A binder at this site on an HTH marR-type domain-containing protein faced a mixed chemical problem: a strand offering backbone hydrogen bonds, beside helices bearing both aliphatic and charged side chains. Every effect on binding described here came from a computed assessment of a modelled structure, with nothing measured experimentally.

Target: MLGGVRLITPAAQILLALARADSPLSYGEIVEITGLPPATVDLNVKKLLAEGLVERRGRRYVLTAAGRARVESLIAEVVGG

Starting nanobody: EVQLVESGGGLVQAGESLRLSCAASGSTFNIYPMGWYRQPPGKQREGVAAIIIKGTPKYAESVKGRFAISKANAKNTVYLQMNSLRPEDTAVYYCKVLDIHAIYWGQGTQVTVSS

The two are predicted to dock like this:
């Protein structure tokens, strides 16, 4: 069997970017790190805020505790199996 | 774009050791979660060991104390040291990486442990 690749969702990419950052990220930094179109980032950040997975700190964003738990669950699903 | 190459598999006798390597190449990347899983003959794939973003490495119960995962950050390489091998460890071993865009896995390396 050959190796493979499976893309992850834009929301997951944003969560992962925030989880890996040492500090809160600005909107522009999220766009730069993920490489997602700005409109896609805008839509998904709004969704993540509404879901309580991300919160604002000024003009920057951080994961909430729920957001961190979601990232750990994603990693466990992906790496484990 | 990431490519993963597993190596180090082979045929060994029970009680012996093997060290698997998984080299990630292609795009430059920082430390990502990386792990090993295996598919025994005729069975479902199962997780073996993982290094996650934070915390200590995690292991399947069946391999704790016998296997050790480690990472050489400068080389984007993860290793699996497999000691005290048993016939039930026979499987194709795969490396998996989560980068920011995607999950990648390699072609696998065969490990066969005879009694």
């Amino acid at each position: 069997m050959l190796g493979g690749v499976r893309l992850i969702t834009p929301a997951a990419q944003i969560l992962l970017a925030l989880a890996r950052a040492d500090s809160p990220l600005s909107y522009g930094e999220i766009v730069e790190i993920t490489g997602l179109p700005p409109a896609t980032v805008d839509l998904n950040v709004k969704k993540l805020l509404a879901e309580g997975l991300v919160e604002r700190r000024g003009r920057r964003y951080v994961l909430t505790a729920a957001g961190r738990a979601r990232v750990e669950s994603l990693i466990a699903e992906v790496v484990g199996g | 774009e990431v490519q993963l190459v597993e190596s180090g598999g082979g045929l060994v006798q029970a009680g012996e050791s093997l060290r698997l390597s998984c080299a990630a190449s292609g795009s430059t990347f920082n430390i990502y979660p990386m792990g090993w899983y295996r598919q025994p003959p005729g069975k479902q794939r199962e997780g073996v060991a993982a290094i996650i973003i934070k915390g200590t490495p995690k292991y399947a119960e069946s391999v704790k104390g016998r296997f050790a995962i480690s990472k050489a950050n400068a080389k984007n390489t993860v290793y699996l040291q497999m000691n005290s091998l048993r016939p039930e460890d026979t499987a194709v071993y795969y490396c998996k990486v989560l980068d920011i865009h995607a999950i990648y896995w390699g072609q696998g390396t065969q490990v066969t442990v005879s009694s």

Numbering is sequential along each chain, not by an antibody scheme. In the starting model, the binder's CDR3 and Trp105 ran along target Gly4 to Ile8, while CDR1 and CDR2 met target Arg20, Ile75 and Val79. This was the first working design.

Re p.Tyr32Gln/p.Ala50Phe/p.Ala102Asn/p.Ile103Tyr: this variant was predicted to bind far more loosely. The original residues had touched target Arg20, Val79, Leu7 and Ile8/Val78, respectively. No reliable pose emerged, so crowding by the two new rings was only a guess.

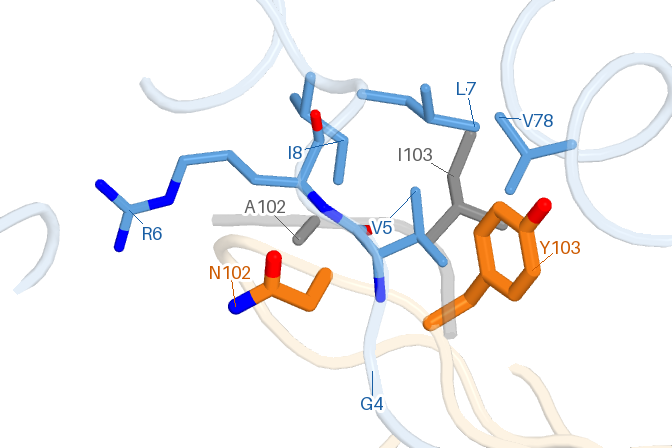
Binder p.Ile103Tyr/p.Ala102Asn near target Leu7, Ile8 and Val78, with old side chains gray, new ones orange and target residues blue. Here and below, any dashes link polar atoms that lie close in one sampled model; the text counts only contacts that most of the models share.

Under p.His101Phe/p.Ala102Arg, the modelled interaction was strongly disfavoured. Binder His101 had hydrogen-bonded to target Gln13 and the Thr34 backbone, and Ala102 had rested against target Leu7. The variant could not be placed confidently, perhaps partly because phenylalanine lacks histidine's hydrogen-bonding nitrogens.

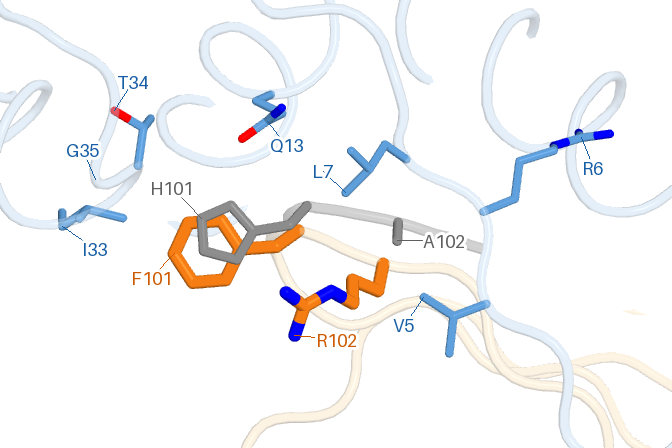
Binder p.His101Phe/p.Ala102Arg near target Leu7, Gln13 and Thr34.

Predicted binding, given p.Phe29Ser/p.Pro33Ile, rose, and this became the working design. Binder Pro33 had touched only target Ile75, whereas isoleucine also reached Val78 and Val79, plausibly covering that hydrophobic patch better. Binder Phe29 had lacked a steady contact, but the Ser29 backbone bonded to target Arg20. Either substitution could have been responsible.

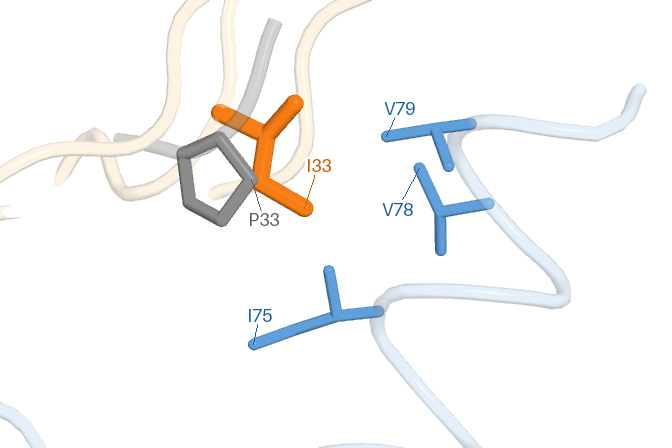
Binder p.Pro33Ile near target Ile75, Val78 and Val79.

With p.Tyr32Ile/p.Ile100Leu/p.Ile103His/p.Tyr104Phe, the nanobody was expected to bind far more loosely. The replaced residues had spanned both helices and strand, including binder Ile103 against target Val78. Polar histidine may have suited that spot poorly, but there was no dependable pose to inspect.

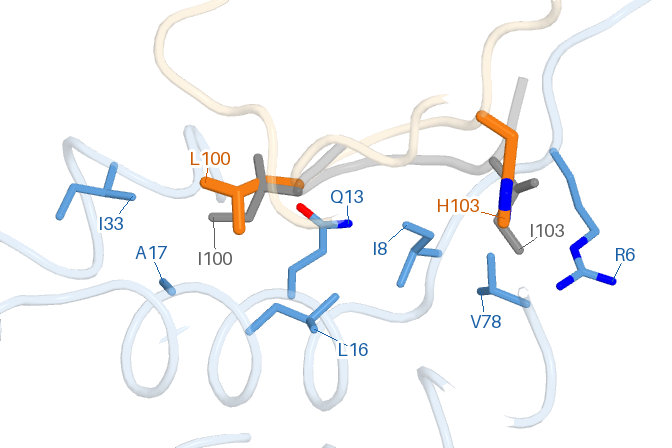
Binder p.Ile100Leu/p.Ile103His near target Arg6, Leu16 and Val78.

Under p.Ser29Glu/p.Ile100Thr, the computed interaction was essentially unaffected, and neither substitution was kept. Binder Glu29 preserved the bond to target Arg20, as a backbone contact can. Thr100 retained target Leu16 and Ile33 but gave up Ala17 and Thr34, suggesting that isoleucine's full reach was dispensable.

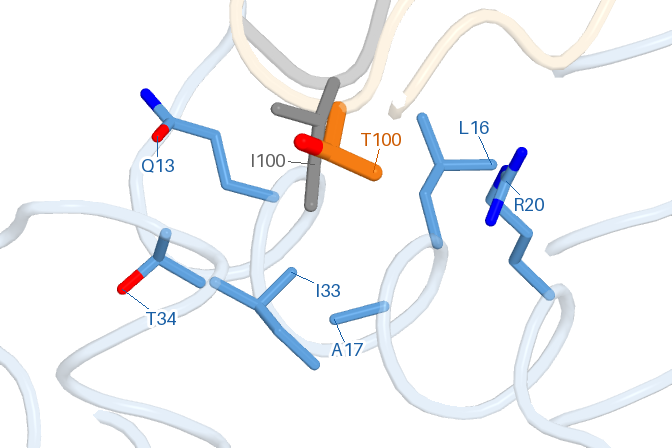
Binder p.Ile100Thr near target Leu16, Ala17, Ile33 and Thr34.

Modelled binding, given p.Lys96Glu/p.Tyr104Lys, dropped sharply. The positions still touched target Val78 and Val5, respectively, but the hydrogen bond from binder Lys96 to the Val78 backbone vanished. A carboxylate cannot donate to a carbonyl, which offered one explanation; losing the ring at 104 offered another.

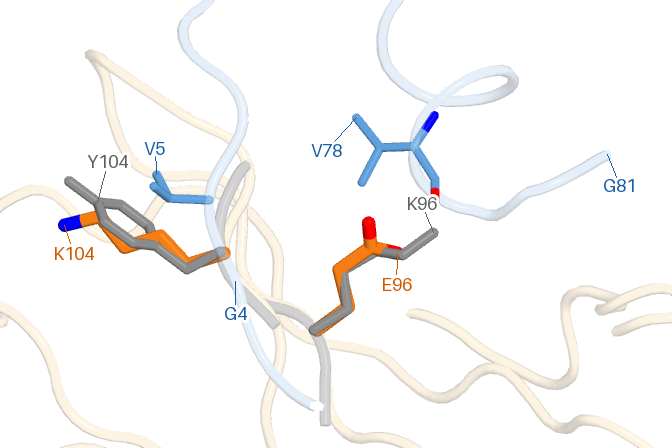
Binder p.Lys96Glu/p.Tyr104Lys near target Val5 and Val78.

Re p.Tyr32Trp/p.Ile53Leu/p.Ile103Asn/p.Tyr104Ser: the prediction was much looser binding. Binder Ile103 and Tyr104 had lain against target Val78 and Val5, which small polar replacements would probably cover poorly. Without a trustworthy pose, the other two substitutions remained suspects as well.

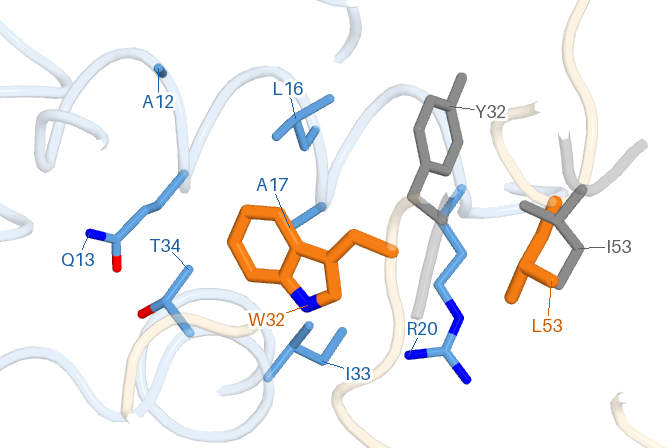
Binder p.Tyr32Trp/p.Ile53Leu near target Leu16, Ala17 and Arg20.

Under p.Asn30Leu/p.Tyr32Lys/p.Ala50Pro/p.Tyr104Lys, the predicted interaction was heavily disfavoured. The binder shifted, and Leu30 found target Glu32 and Ile33. However, binder Lys32 merely grazed the like-charged target Arg20, where tyrosine had covered Leu16, Arg20 and Ile75. Pro50 and Lys104 also lost target Val79 and Val5, so forfeited packing probably outweighed the gains.

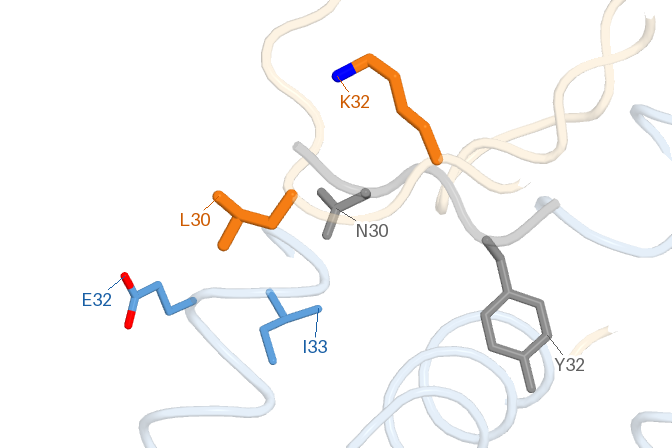
Binder p.Tyr32Lys/p.Asn30Leu near target Glu32 and Ile33, with the old binder overlaid on the new pose.

Computed binding, given p.Tyr32Gln/p.Ile33Gly/p.Lys54Tyr/p.Leu98Asn, fell steeply. In a shifted pose, binder Gln32 kept tyrosine's partners, but Gly33 scarcely reached target Ile75, and Asn98 left target Leu16 and Val78 for Ile75. Binder Tyr54 met target Ala19, sacrificing lysine's salt bridge to Asp22. Both hydrophobic and electrostatic losses could have contributed.

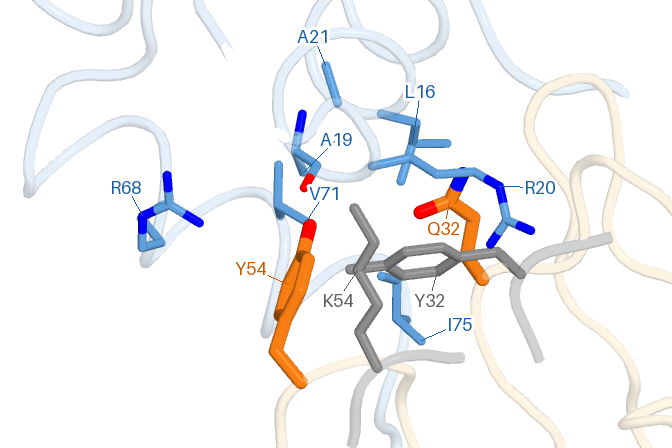
Binder p.Tyr32Gln/p.Lys54Tyr near target Leu16, Ala19, Arg20 and Ile75.

With p.Tyr32Val/p.Ile33Val/p.Thr56Gly/p.Ile100Val, the nanobody was predicted to bind more tightly, and all four entered the working design. Binder Val32 and Val33 kept only target Ile75, Val100 kept only target Leu16, and position 56 had no steady contact before or after. These reduced contacts did not explain the gain, although compact side chains may have fitted more comfortably.

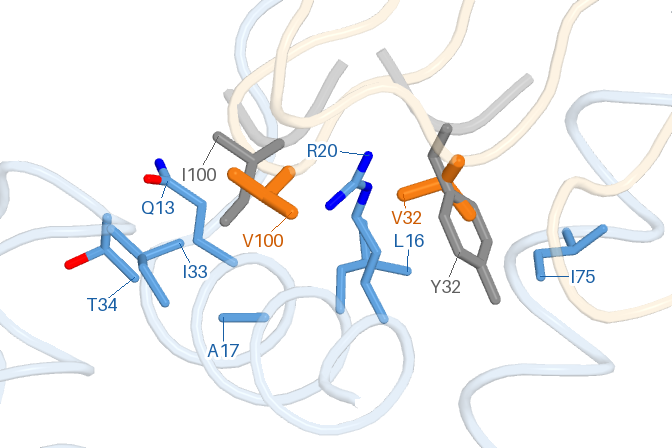
Binder p.Ile100Val/p.Tyr32Val near target Leu16, Arg20 and Ile75.

Under p.Leu98Asn/p.Val100Met, the modelled interaction was strongly disfavoured. Binder Leu98 had bridged target Leu16 and Val78, with Val100 also on Leu16, and no convincing pose survived. Asparagine at 98 had now featured in two large losses, suggesting a need for hydrophobicity, though it was never tested alone.

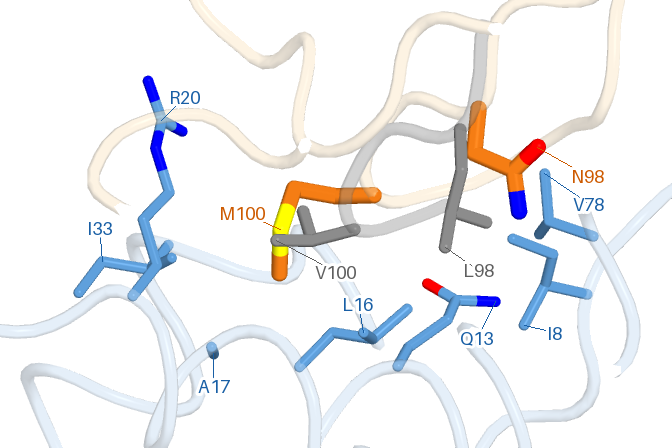
Binder p.Val100Met/p.Leu98Asn near target Leu16 and Val78.

Expected binding, given p.Ile52Trp/p.Tyr104Gln, dropped. The new residues kept their predecessors' partners, target Ile75 and Val5, but binder Val32 lost Ile75, even as Val100 gained contacts. Bulky tryptophan may have disturbed the shared packing, or glutamine may have been a poor substitute for a ring.

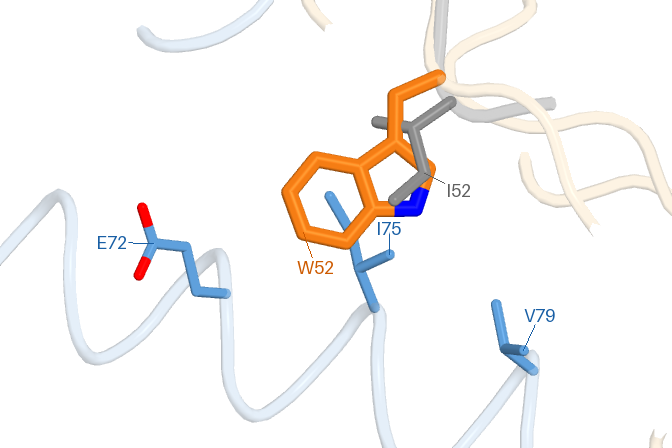
Binder p.Ile52Trp near target Glu72, Ile75 and Val79.

Re p.Ser29Trp/p.Val33Asn: much looser binding was predicted. Binder Trp29 maintained the backbone bond to target Arg20, while Asn33 only brushed target Ile75 and Val79, where valine had packed against Ile75. An amide facing hydrocarbon seemed the likelier culprit, though tryptophan could not be cleared.

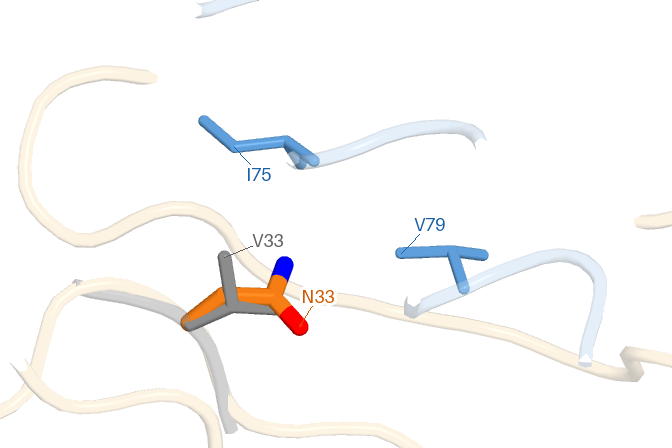
Binder p.Val33Asn near target Ile75 and Val79.

Under p.Ile52Leu/p.Lys96Arg, the computed interaction was about unchanged, so the working design stood. Binder Leu52 still met target Ile75, and Arg96 reproduced lysine's packing and hydrogen bond at target Val78. That was consistent with position 96 needing a positively charged donor, of either kind.

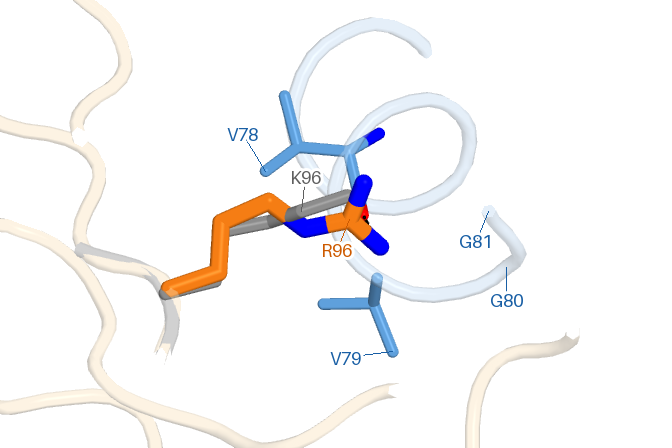
Binder p.Lys96Arg near target Val78 to Gly81.

Predicted binding, given p.Val32Tyr/p.Tyr104Leu, dropped sharply. Restoring binder Tyr32 added target Leu16, Ala19 and Arg20 to its Ile75 contact, and Leu104 still touched target Val5. The contacts did not account for the loss; touching more residues evidently guaranteed nothing.

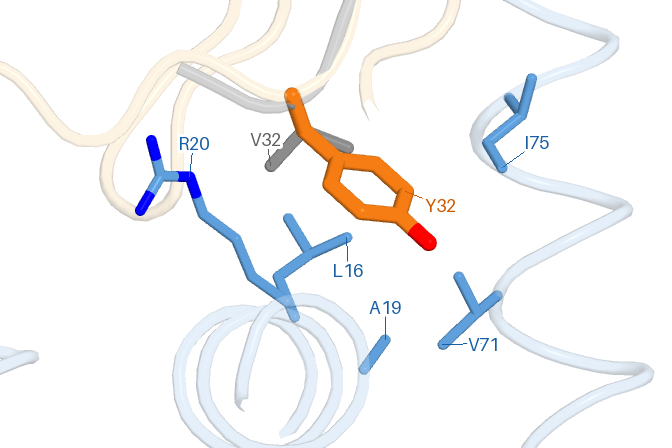
Binder p.Val32Tyr near target Leu16, Ala19, Arg20 and Ile75.

With p.His101Asp/p.Tyr104Asn, the nanobody was modelled as binding far more loosely. Binder Asp101 touched target Gln13 but lacked histidine's hydrogen bonds to the Ile8 and Thr34 backbones. Asn104 lost target Val5, and binder Ala102 and Ile103 lost target Leu7 and Ile8, suggesting that CDR3 had loosened along the strand.

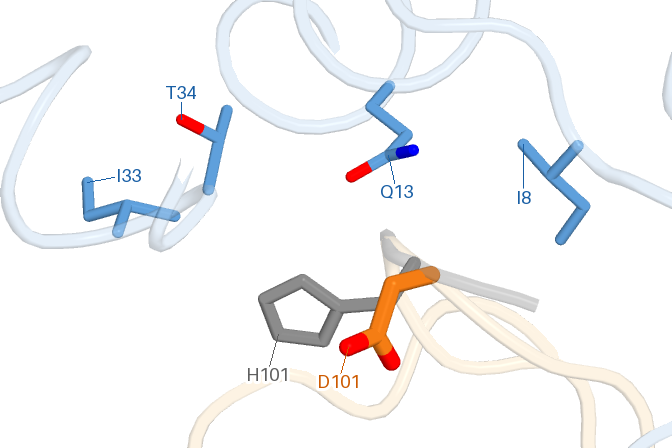
Binder p.His101Asp near target Ile8, Gln13 and Thr34.

Under p.Gly56Thr/p.Val100Ile, the predicted interaction was disfavoured. Binder Ile100 regained target Ala17, Ile33 and Thr34, while Thr56 made no steady contact. Elsewhere, binder Gly47 lost its backbone bond to target Gly80, and Lys96 its packing on target Val78. At least one of the two reversions therefore mattered, perhaps by altering how the binder sat.

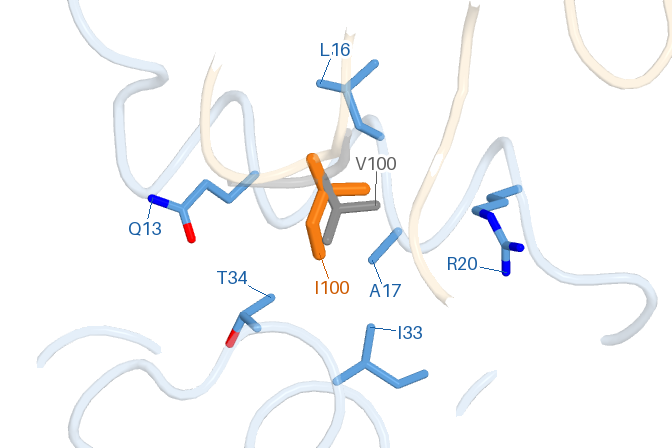
Binder p.Val100Ile near target Leu16, Ala17, Ile33 and Thr34.

The best design overall carried p.Phe29Ser/p.Tyr32Val/p.Pro33Val/p.Thr56Gly/p.Ile100Val and was predicted to bind far better than the starting nanobody.

Final sequence: EVQLVESGGGLVQAGESLRLSCAASGSTSNIVVMGWYRQPPGKQREGVAAIIIKGGPKYAESVKGRFAISKANAKNTVYLQMNSLRPEDTAVYYCKVLDVHAIYWGQGTQVTVSS

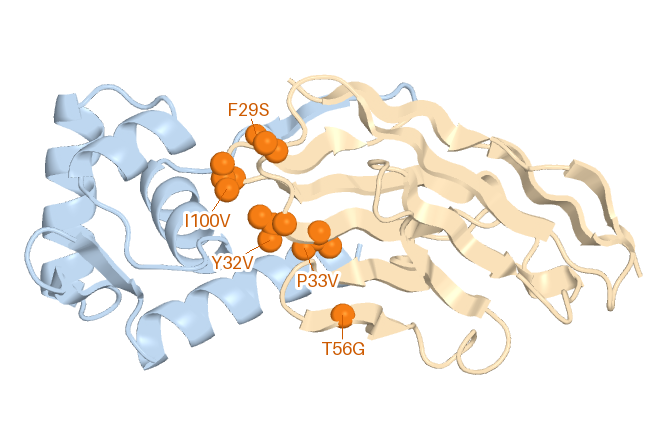
The whole final complex, with the target pale blue, the binder pale orange and side chains differing from the start as orange spheres.

For this target, the predictions favoured backbone pairing of binder His101, Ile103 and Trp105 with target Ile8, Arg6 and Gly4. Against target Leu16, Ile75, Val78 and Val79, they favoured modest aliphatic side chains: valines at binder positions 32, 33 and 100, plus Ala50, Leu98, Ile103, and isoleucine or leucine at 52. The preferred polar contacts ran from binder His101 to the target Thr34 backbone, from lysine or arginine at 96 to the target Val78 backbone, and from Lys54 to target Asp22.

The predictions argued against asparagine at binder positions 33 or 98, glutamate at 96, extra bulk around target Ile75, and replacing binder His101, Ile103 or Tyr104. Because every variant combined substitutions, each of these preferences remained an inference.